Shaping a two-helix minibinder against NusB

The site considered here, on the transcription antitermination protein NusB from Shewanella oneidensis, posed a problem of mixed chemistry. Exposed aromatic and aliphatic side chains lay among polar groups, an arginine and several acids. A binder had to cover the oily surface while accommodating neighbors that are costly to strip of water.

The target sequence was: MKPSERRKARRLAVQAIYSWQLSGNNIADVEHEFLTEQSLDGVDVAYFRELFAGVATKKTQLDELIIPHLDRPIDEVSPVEKAIVRLAAYELTFRKDVPFKVAINEAIELAKAFGADESHKFVNGLLDKLVARK

The starting design, a 65-residue minibinder, was: DSDRDEENEEVFRFFAKMFRRFFRKYAKALRSNKKGNGKDSKKLRRIFAEFREHFRAWLRAMLRN

Co-folded model of the target and the binder:
């Protein structure tokens, strides 16, 4: 499996997570939509499916890791920033084959692509605090 | 930069799609005479802001050509 294929999987996963957060639709229905309506060229599809389903099924656990490090209520975090940090927290917690520096750097790049001008600073600061905990 | 232009278009299309979906849901809730929901209005504004930001980026790429 190639890093570029995982990068594309993360890009697709952040979109699926954002869509799911917005709609509240069934996890399987959101996944099916992305698998049938998006280009999968160069995508590690198994990794996309794990990231999306993993975040959606473990949202409460991931939020418990994130919330202590927020400077504001989670409802005041932008929806795209929430999706990115939930994805990154999932990789940091459950994907031991992903070095923590890779997970953080990929999240910063997602924030640059999908977020506002300052989103990558927020994401970086939050994830640094998260990995600094025991 | 055609790679950056394609990326901007992809992201813009994604946020446009999400804005339309949430707006339809919000409008449907209002028509069904459901209790007003301040969280939905705030969420809609944030989604629109994300769409607008990426629309501007896409537009800049289009005007460069």
């Amino acid at each position: 499996m190639k890093p570029s294929e995982r990068r594309k999987a993360r890009r697709l996963a952040v979109q699926a997570i954002y869509s799911w957060q917005l709609s509240g639709n069934n996890i399987a229905d959101v996944e099916h939509e992305f698998l049938t309506e998006q280009s999968l060229d160069g995508v590690d599809v198994a990794y996309f499916r794990e990231l999306f389903a993993g975040v959606a099924t473990k949202k409460t656990q991931l939020d418990e890791l994130i919330i202590p490090h927020l400077d504001r209520p989670i409802d005041e975090v932008s929806p795209v920033e929430k999706a990115i940090v939930r994805l990154a927290a999932y990789e940091l917690t459950f994907r031991k084959d992903v070095p923590f520096k890779v997970a953080i750097n990929e999240a910063i790049e997602l924030a640059k692509a999908f977020g506002a001008d300052e989103s990558h600073k927020f994401v970086n600061g939050l994830l640094d605090k998260l990995v600094a905990r025991k | 930069d055609s790679d950056r232009d394609e990326e901007n278009e992809e992201v813009f299309r994604f946020f446009a799609k999400m804005f339309r979906r949430f707006f339809r849901k919000y409008a449907k809730a209002l028509r069904s005479n459901k209790k007003g929901n301040g969280k939905d209005s705030k969420k809609l504004r944030r989604i629109f802001a994300e769409f607008r930001e990426h629309f501007r980026a896409w537009l800049r790429a289009m005007l460069r050509n």

Every structure and outcome described here was computed, and none was measured.

At the start, the binder's first helix laid Val11, Phe14, Phe15, Met18 and Phe22 across a target patch that included Tyr18, Leu22, Val80 and Phe114. From its second helix, Glu50 hydrogen bonded to target Tyr18. Each mutant was compared with the parent sequence, meaning the best design up to that point.

The substitution H54D was predicted to stabilize the complex greatly. The histidine, on the second helix, had rested against target Phe114 and hydrogen bonded to the backbone there and at Ala113. With aspartate the binder shifted, and the new side chain lay against target Tyr18 and Val80, hydrogen bonding to Tyr18, Ser78 and the Val80 backbone. A short carboxylate probably suited this cluster of donors. Binder Phe14 also gained contact with target Phe114, while binder Phe15 drew away from the interface. This mutant became the parent sequence.

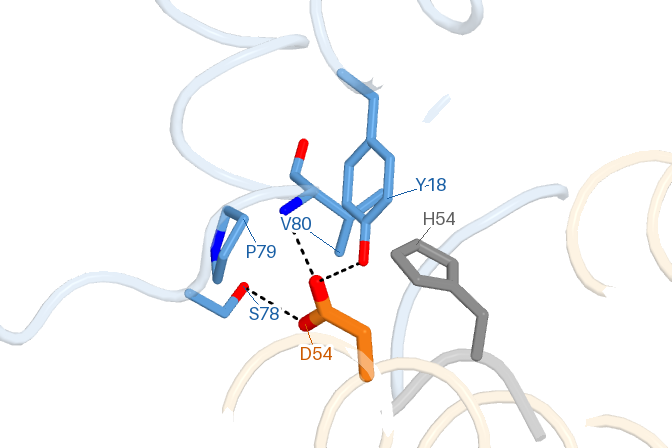
H54D, with the old binder laid onto the new pose, shows the old side chain in gray, the new one in orange and target Tyr18, Ser78, Pro79 and Val80 in blue. Only one of the repeated predictions is pictured each time, with dashes for its possible hydrogen bonds; the description keeps to bonds found in a majority of the models.

Together, K17R and F51I were predicted to stabilize the complex, and both were kept. Binder Arg17 retained the lysine's hydrogen bond to target Gln38 and added one to Gln15, as a guanidinium group with several donors can. Binder Ile51 touched target Tyr18 and Leu22, just as the phenylalanine had. Elsewhere, binder Glu7 gained a salt bridge to target Arg11, and binder Asp54 lost its bond to target Ser78. Neither substitution could be credited alone.

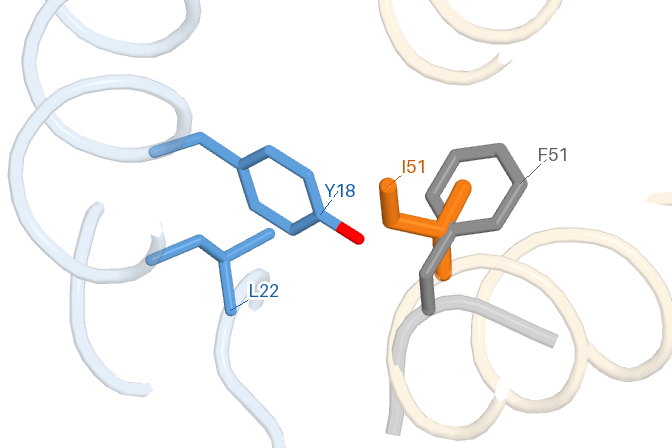
F51I is shown with target Tyr18 and Leu22.

A mutant carrying F15L and N65K was predicted to destabilize the complex severely and was discarded. It could not be placed reliably on the target. Binder Phe15 had only grazed target Tyr18, Val80 and Phe114, and the binder's terminal Asn65 had no lasting partner, so the contacts did not explain the loss. The ring may have supported the binder's own fold, but its role was not isolated.

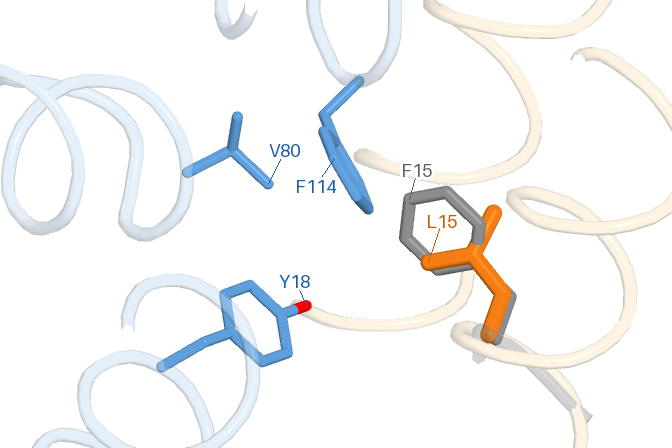
F15L is shown with target Tyr18, Val80 and Phe114.

M18F, on the first helix, was predicted to destabilize the complex strongly. The ring kept the methionine's contacts with target Tyr18 and Ser19 and also reached Leu22, but binder Glu7, Arg17 and Arg21 lost packing against target Ala113, Gln38 and Phe34, respectively. A rigid ring may have unseated the helix where flexible methionine could adapt. The parent sequence stayed.

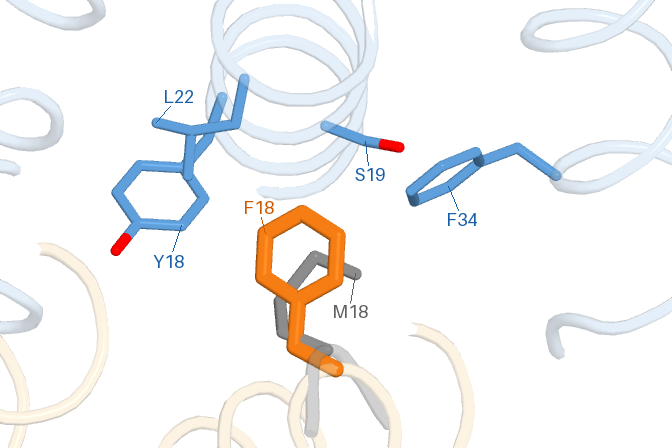
M18F is shown with target Tyr18, Ser19, Leu22 and Phe34.

Combining V11N, F14N, F15I and F22H gave a large predicted destabilization, and no trustworthy binding arrangement emerged. In the parent sequence, Val11 had covered target Phe114, Phe14 had covered target Gln15, Tyr18 and Phe114, and Phe22 had met target Leu22 and Ser23. Making so much of this face polar probably removed hydrophobic burial, although the blame could not be divided. All four were dropped.

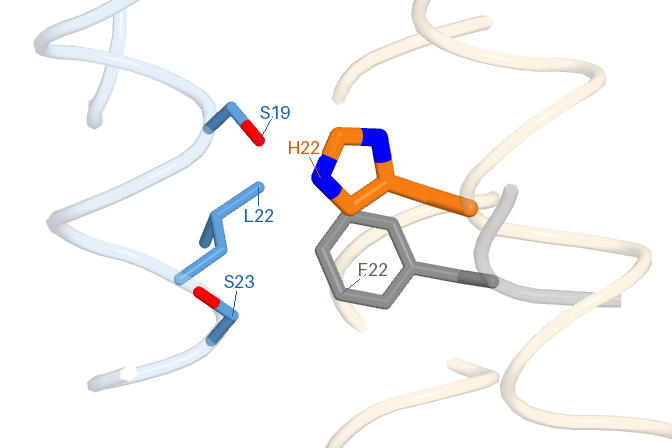
F22H is shown with target Ser19, Leu22 and Ser23, with the mutant laid onto the earlier design's pose.

On its own, F14Y was predicted to destabilize the complex sharply and was rejected. Tyrosine touched the same target residues as phenylalanine, namely Gln15, Tyr18 and Phe114, and the only contact lost was the packing of binder Arg21 against target Glu33. That hardly accounted for so large an effect. One inference was that the site had neither room nor a partner for the added hydroxyl.

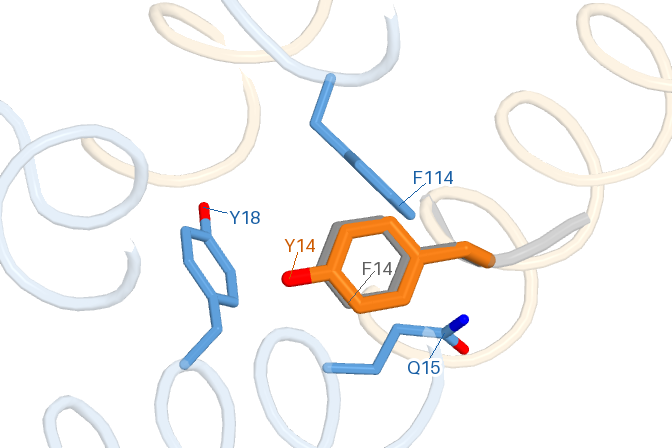
F14Y is shown with target Gln15, Tyr18 and Phe114.

The mutant with E10D, F14W, I51L and N65Q was predicted to destabilize the complex. The shorter binder Asp10 lost the salt bridge to target Arg11, and binder Leu51 kept target Tyr18 but let go of Leu22. Binder Trp14 met the same partners as the phenylalanine, while position 65 remained unengaged. Either lost contact, or the bulkier ring, could have contributed, and the set was left behind.

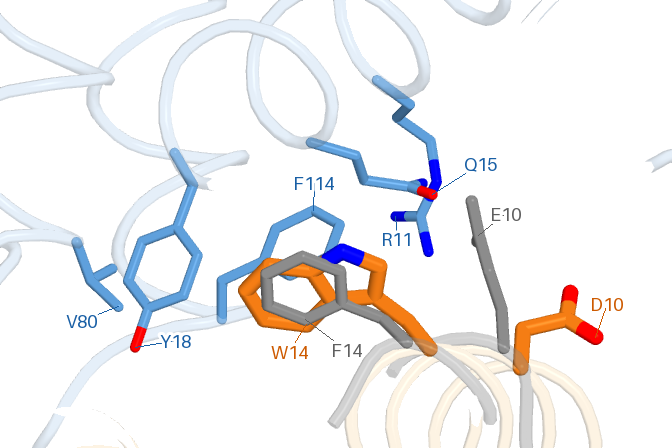
F14W and E10D are shown with target Arg11, Gln15, Tyr18, Val80 and Phe114.

Near the end of the second helix, A61E was predicted to destabilize the complex. Alanine had sat against target Ala116 and Asp117. Glutamate did too, but it brought a negative charge close to that of Asp117, and binder Ala57 lost contact with target Ala116. Repulsion was the likely cause, and the alanine stayed.

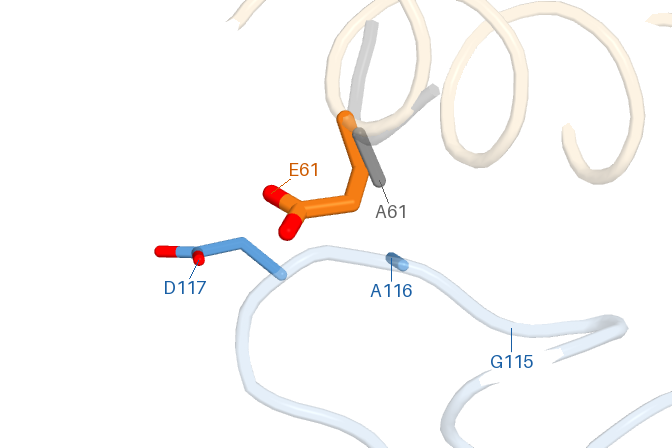
A61E is shown with target Gly115, Ala116 and Asp117.

E7I, early in the first helix, was predicted to stabilize the complex and entered the parent sequence. Glutamate had formed a salt bridge with target Arg11 and touched Ala113, whereas isoleucine simply lay against Arg11. Binder Glu10 gained packing with that arginine and a hydrogen bond to target Gln15, although binder Arg17 lost its hold on target Gln38. Exposed salt bridges often contribute little, so a nonpolar contact with the arginine may have been worth more than a second acid beside it.

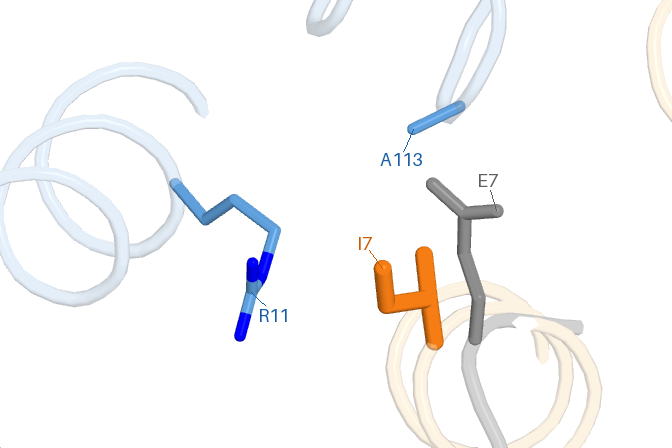
E7I is shown with target Arg11 and Ala113.

Tried in this new parent sequence, M18F was predicted to destabilize the complex and was not adopted. The ring again added target Leu22 to the methionine's contacts, but binder Phe22 came away from target Leu22 and Ser23. The two binder rings, one helical turn apart, may have competed for space.

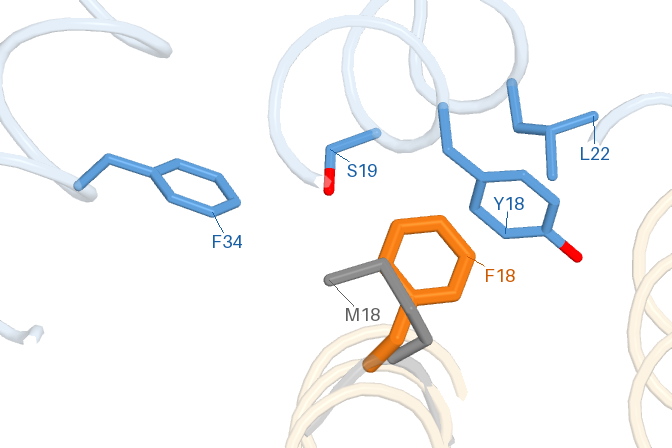
M18F is shown beside target Tyr18, Ser19, Leu22 and Phe34.

As a group, R21K, K43R, E50Q and A61S were predicted to stabilize the complex, and all were carried forward. Binder Lys21 kept the arginine's links to target Ser19 and Glu33 but lost the salt bridge to Glu37. Binder Arg43 hydrogen bonded to the backbone of target Ser23, which the lysine had only brushed. Binder Gln50 added target Leu22 to an existing contact with Pro79. Binder Ser61 kept the alanine's packing and hydrogen bonded to target Asp117. A small donor plausibly suited that acid better than glutamate had, but no single substitution could claim the gain.

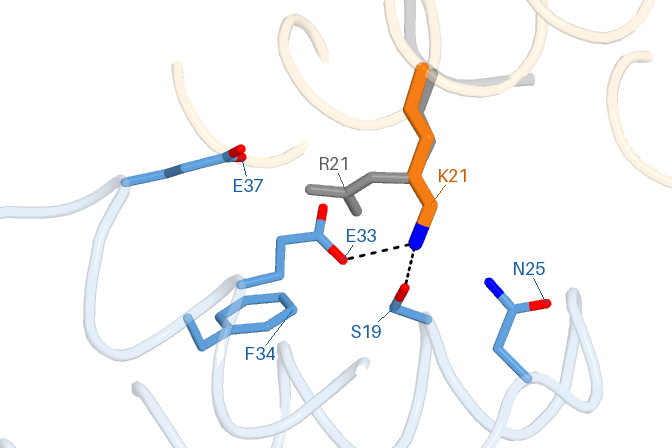
R21K is shown with target Ser19, Asn25, Glu33, Phe34 and Glu37.

F22M left the predicted stability essentially unchanged, so the parent sequence was retained. By then the phenylalanine touched only target Ser23, and methionine made no persistent contact. This edge of the interface apparently contributed little.

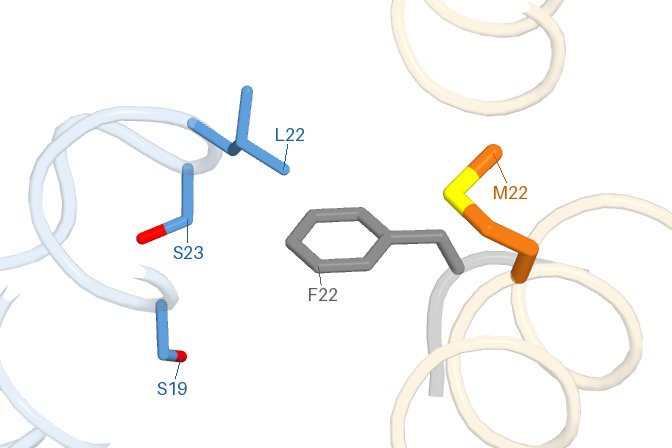
F22M is shown with target Ser19, Leu22 and Ser23.

Pairing I7W with F14T was predicted to destabilize the complex greatly, and neither was kept. Binder Trp7 extended from target Arg11 to Ala113 and Phe114, while binder Glu10 lost its packing against that arginine. Binder Thr14 hydrogen bonded to target Gln15 and still touched Phe114, but no longer reached Tyr18. Loss of the phenyl ring was a reasonable suspect given the F14Y result, though the tryptophan could have shared the blame.

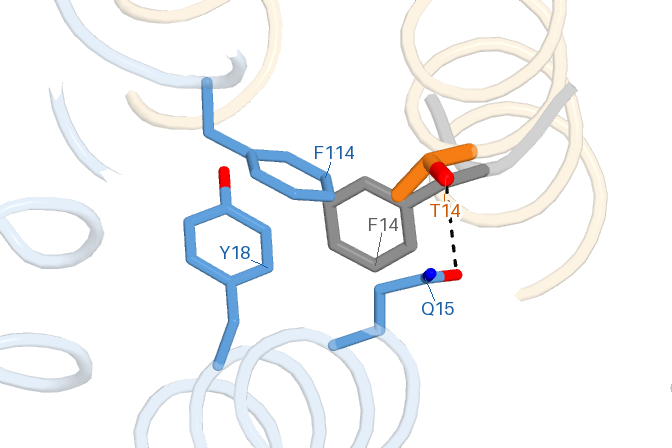
F14T is shown with target Gln15, Tyr18 and Phe114.

With W58F and R64K, the complex was predicted to be about as stable as before. Binder Trp58 had hydrogen bonded to the backbone of target Ala113 and leaned on Phe114, both of which phenylalanine merely skimmed. Binder Lys64 preserved the salt bridge to target Asp117 without the arginine's packing. New contacts from binder Val11 to target Ala113 and from binder Phe15 to target Val80 may have compensated. The pair was not taken up.

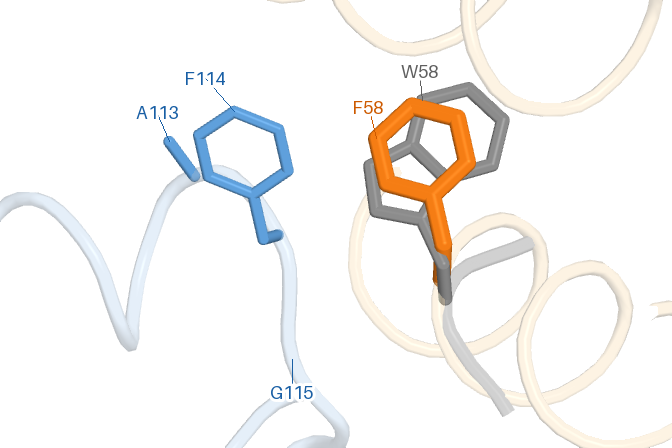
W58F is shown with target Ala113, Gly115 and Phe114.

In the parent sequence that now carried Lys21, M18F was predicted to destabilize the complex. The ring reached target Leu22 as before. This time binder Phe14 lost target Phe114, and binder Arg17 and Lys21 lost hydrogen bonds to target Gln15 and Ser19, respectively. A local gain again seemed to come at the neighbors' expense, and methionine stayed.

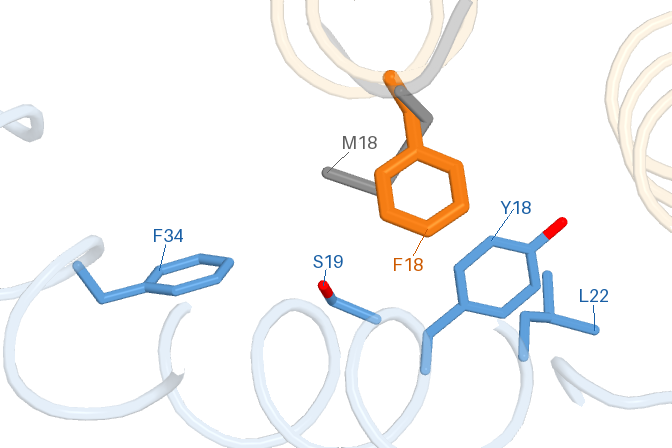
M18F is shown among target Tyr18, Ser19, Leu22 and Phe34.

The F22T and A57F mutant was predicted neither to stabilize nor to destabilize the complex appreciably, and it was set aside. Binder Thr22 gave up the contact with target Ser23, and binder Phe57 touched only target Ala116, as alanine had. Binder Arg17 traded its hydrogen bonds for a salt bridge to target Glu37. Both substituted positions appeared tolerant, although opposing effects could have canceled.

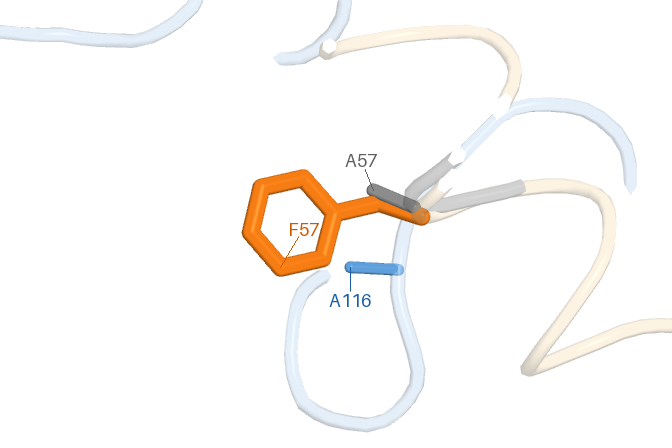
A57F is shown with target Ala116.

A57S made no real difference to predicted stability, and alanine was retained. Serine rested against target Ala116 in the same way and gained no hydrogen bond to the target, which suggested that its hydroxyl had little to offer there.

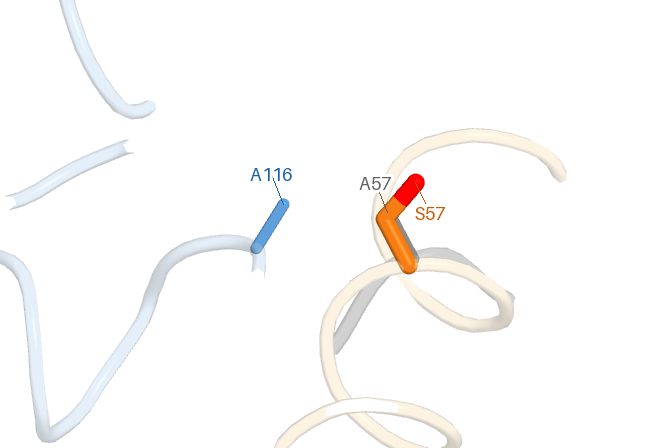
A57S is shown with target Ala116.

Alone, W58F was predicted to be roughly neutral and was not carried forward. Phenylalanine kept the contact with target Phe114 but could not donate the indole's hydrogen bond to the Ala113 backbone. Binder Val11 and Phe15 again picked up target Ala113 and Val80, respectively, so nearby packing may have made up for the missing bond.

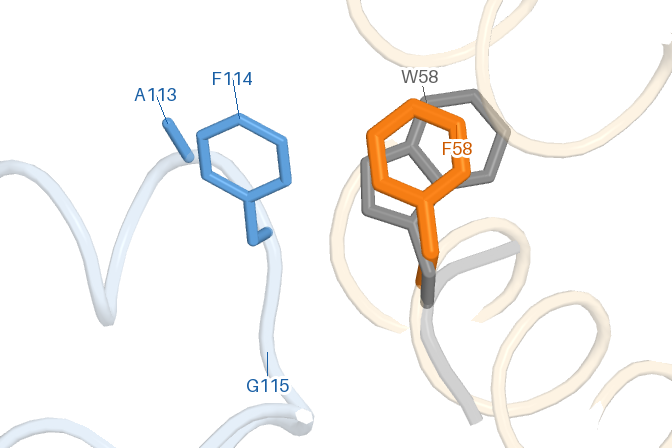
W58F is shown beside target Ala113, Gly115 and Phe114.

The best design overall carried E7I, K17R, R21K, K43R, E50Q, F51I, H54D and A61S. It was predicted to form a far more stable complex than the starting design, and its interface was modeled with confidence.

Its sequence was: DSDRDEINEEVFRFFARMFRKFFRKYAKALRSNKKGNGKDSKRLRRIFAQIREDFRAWLRSMLRN

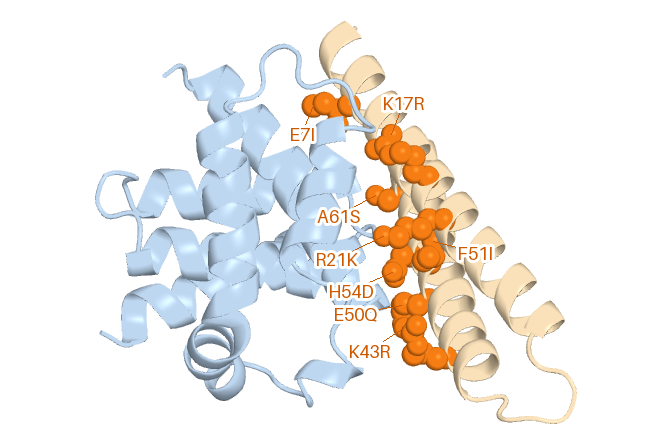
The whole final complex is shown with the target in pale blue, the binder in pale orange and the side chains that differ from the start as orange spheres.

Taken together, the predictions favored a hydrophobic face with a well-placed polar anchor. That anchor was a short carboxylate at binder position 54, hydrogen bonded to target Tyr18 beside Val80. Around it they favored an unmodified phenyl ring at binder position 14, against target Gln15, Tyr18 and Phe114, and flexible methionine at binder position 18. Binder Ile47 and Ile51 covered target Leu22, while binder Val11 and either tryptophan or phenylalanine at position 58 covered target Phe114.

At the rim, the predictions favored isoleucine over glutamate at binder position 7, with binder Glu10 supplying the salt bridge to target Arg11. The preferred design also had basic residues at positions 17, 21, 43 and 64 and neutral polar ones at 50 and 61, though those choices were tested only in combination. Binder positions 22 and 57 tolerated change. The things to avoid were an acid beside target Asp117, tyrosine at binder position 14 and phenylalanine at binder position 18, along with, less certainly, replacing binder Phe15 or making the first helix's oily face polar.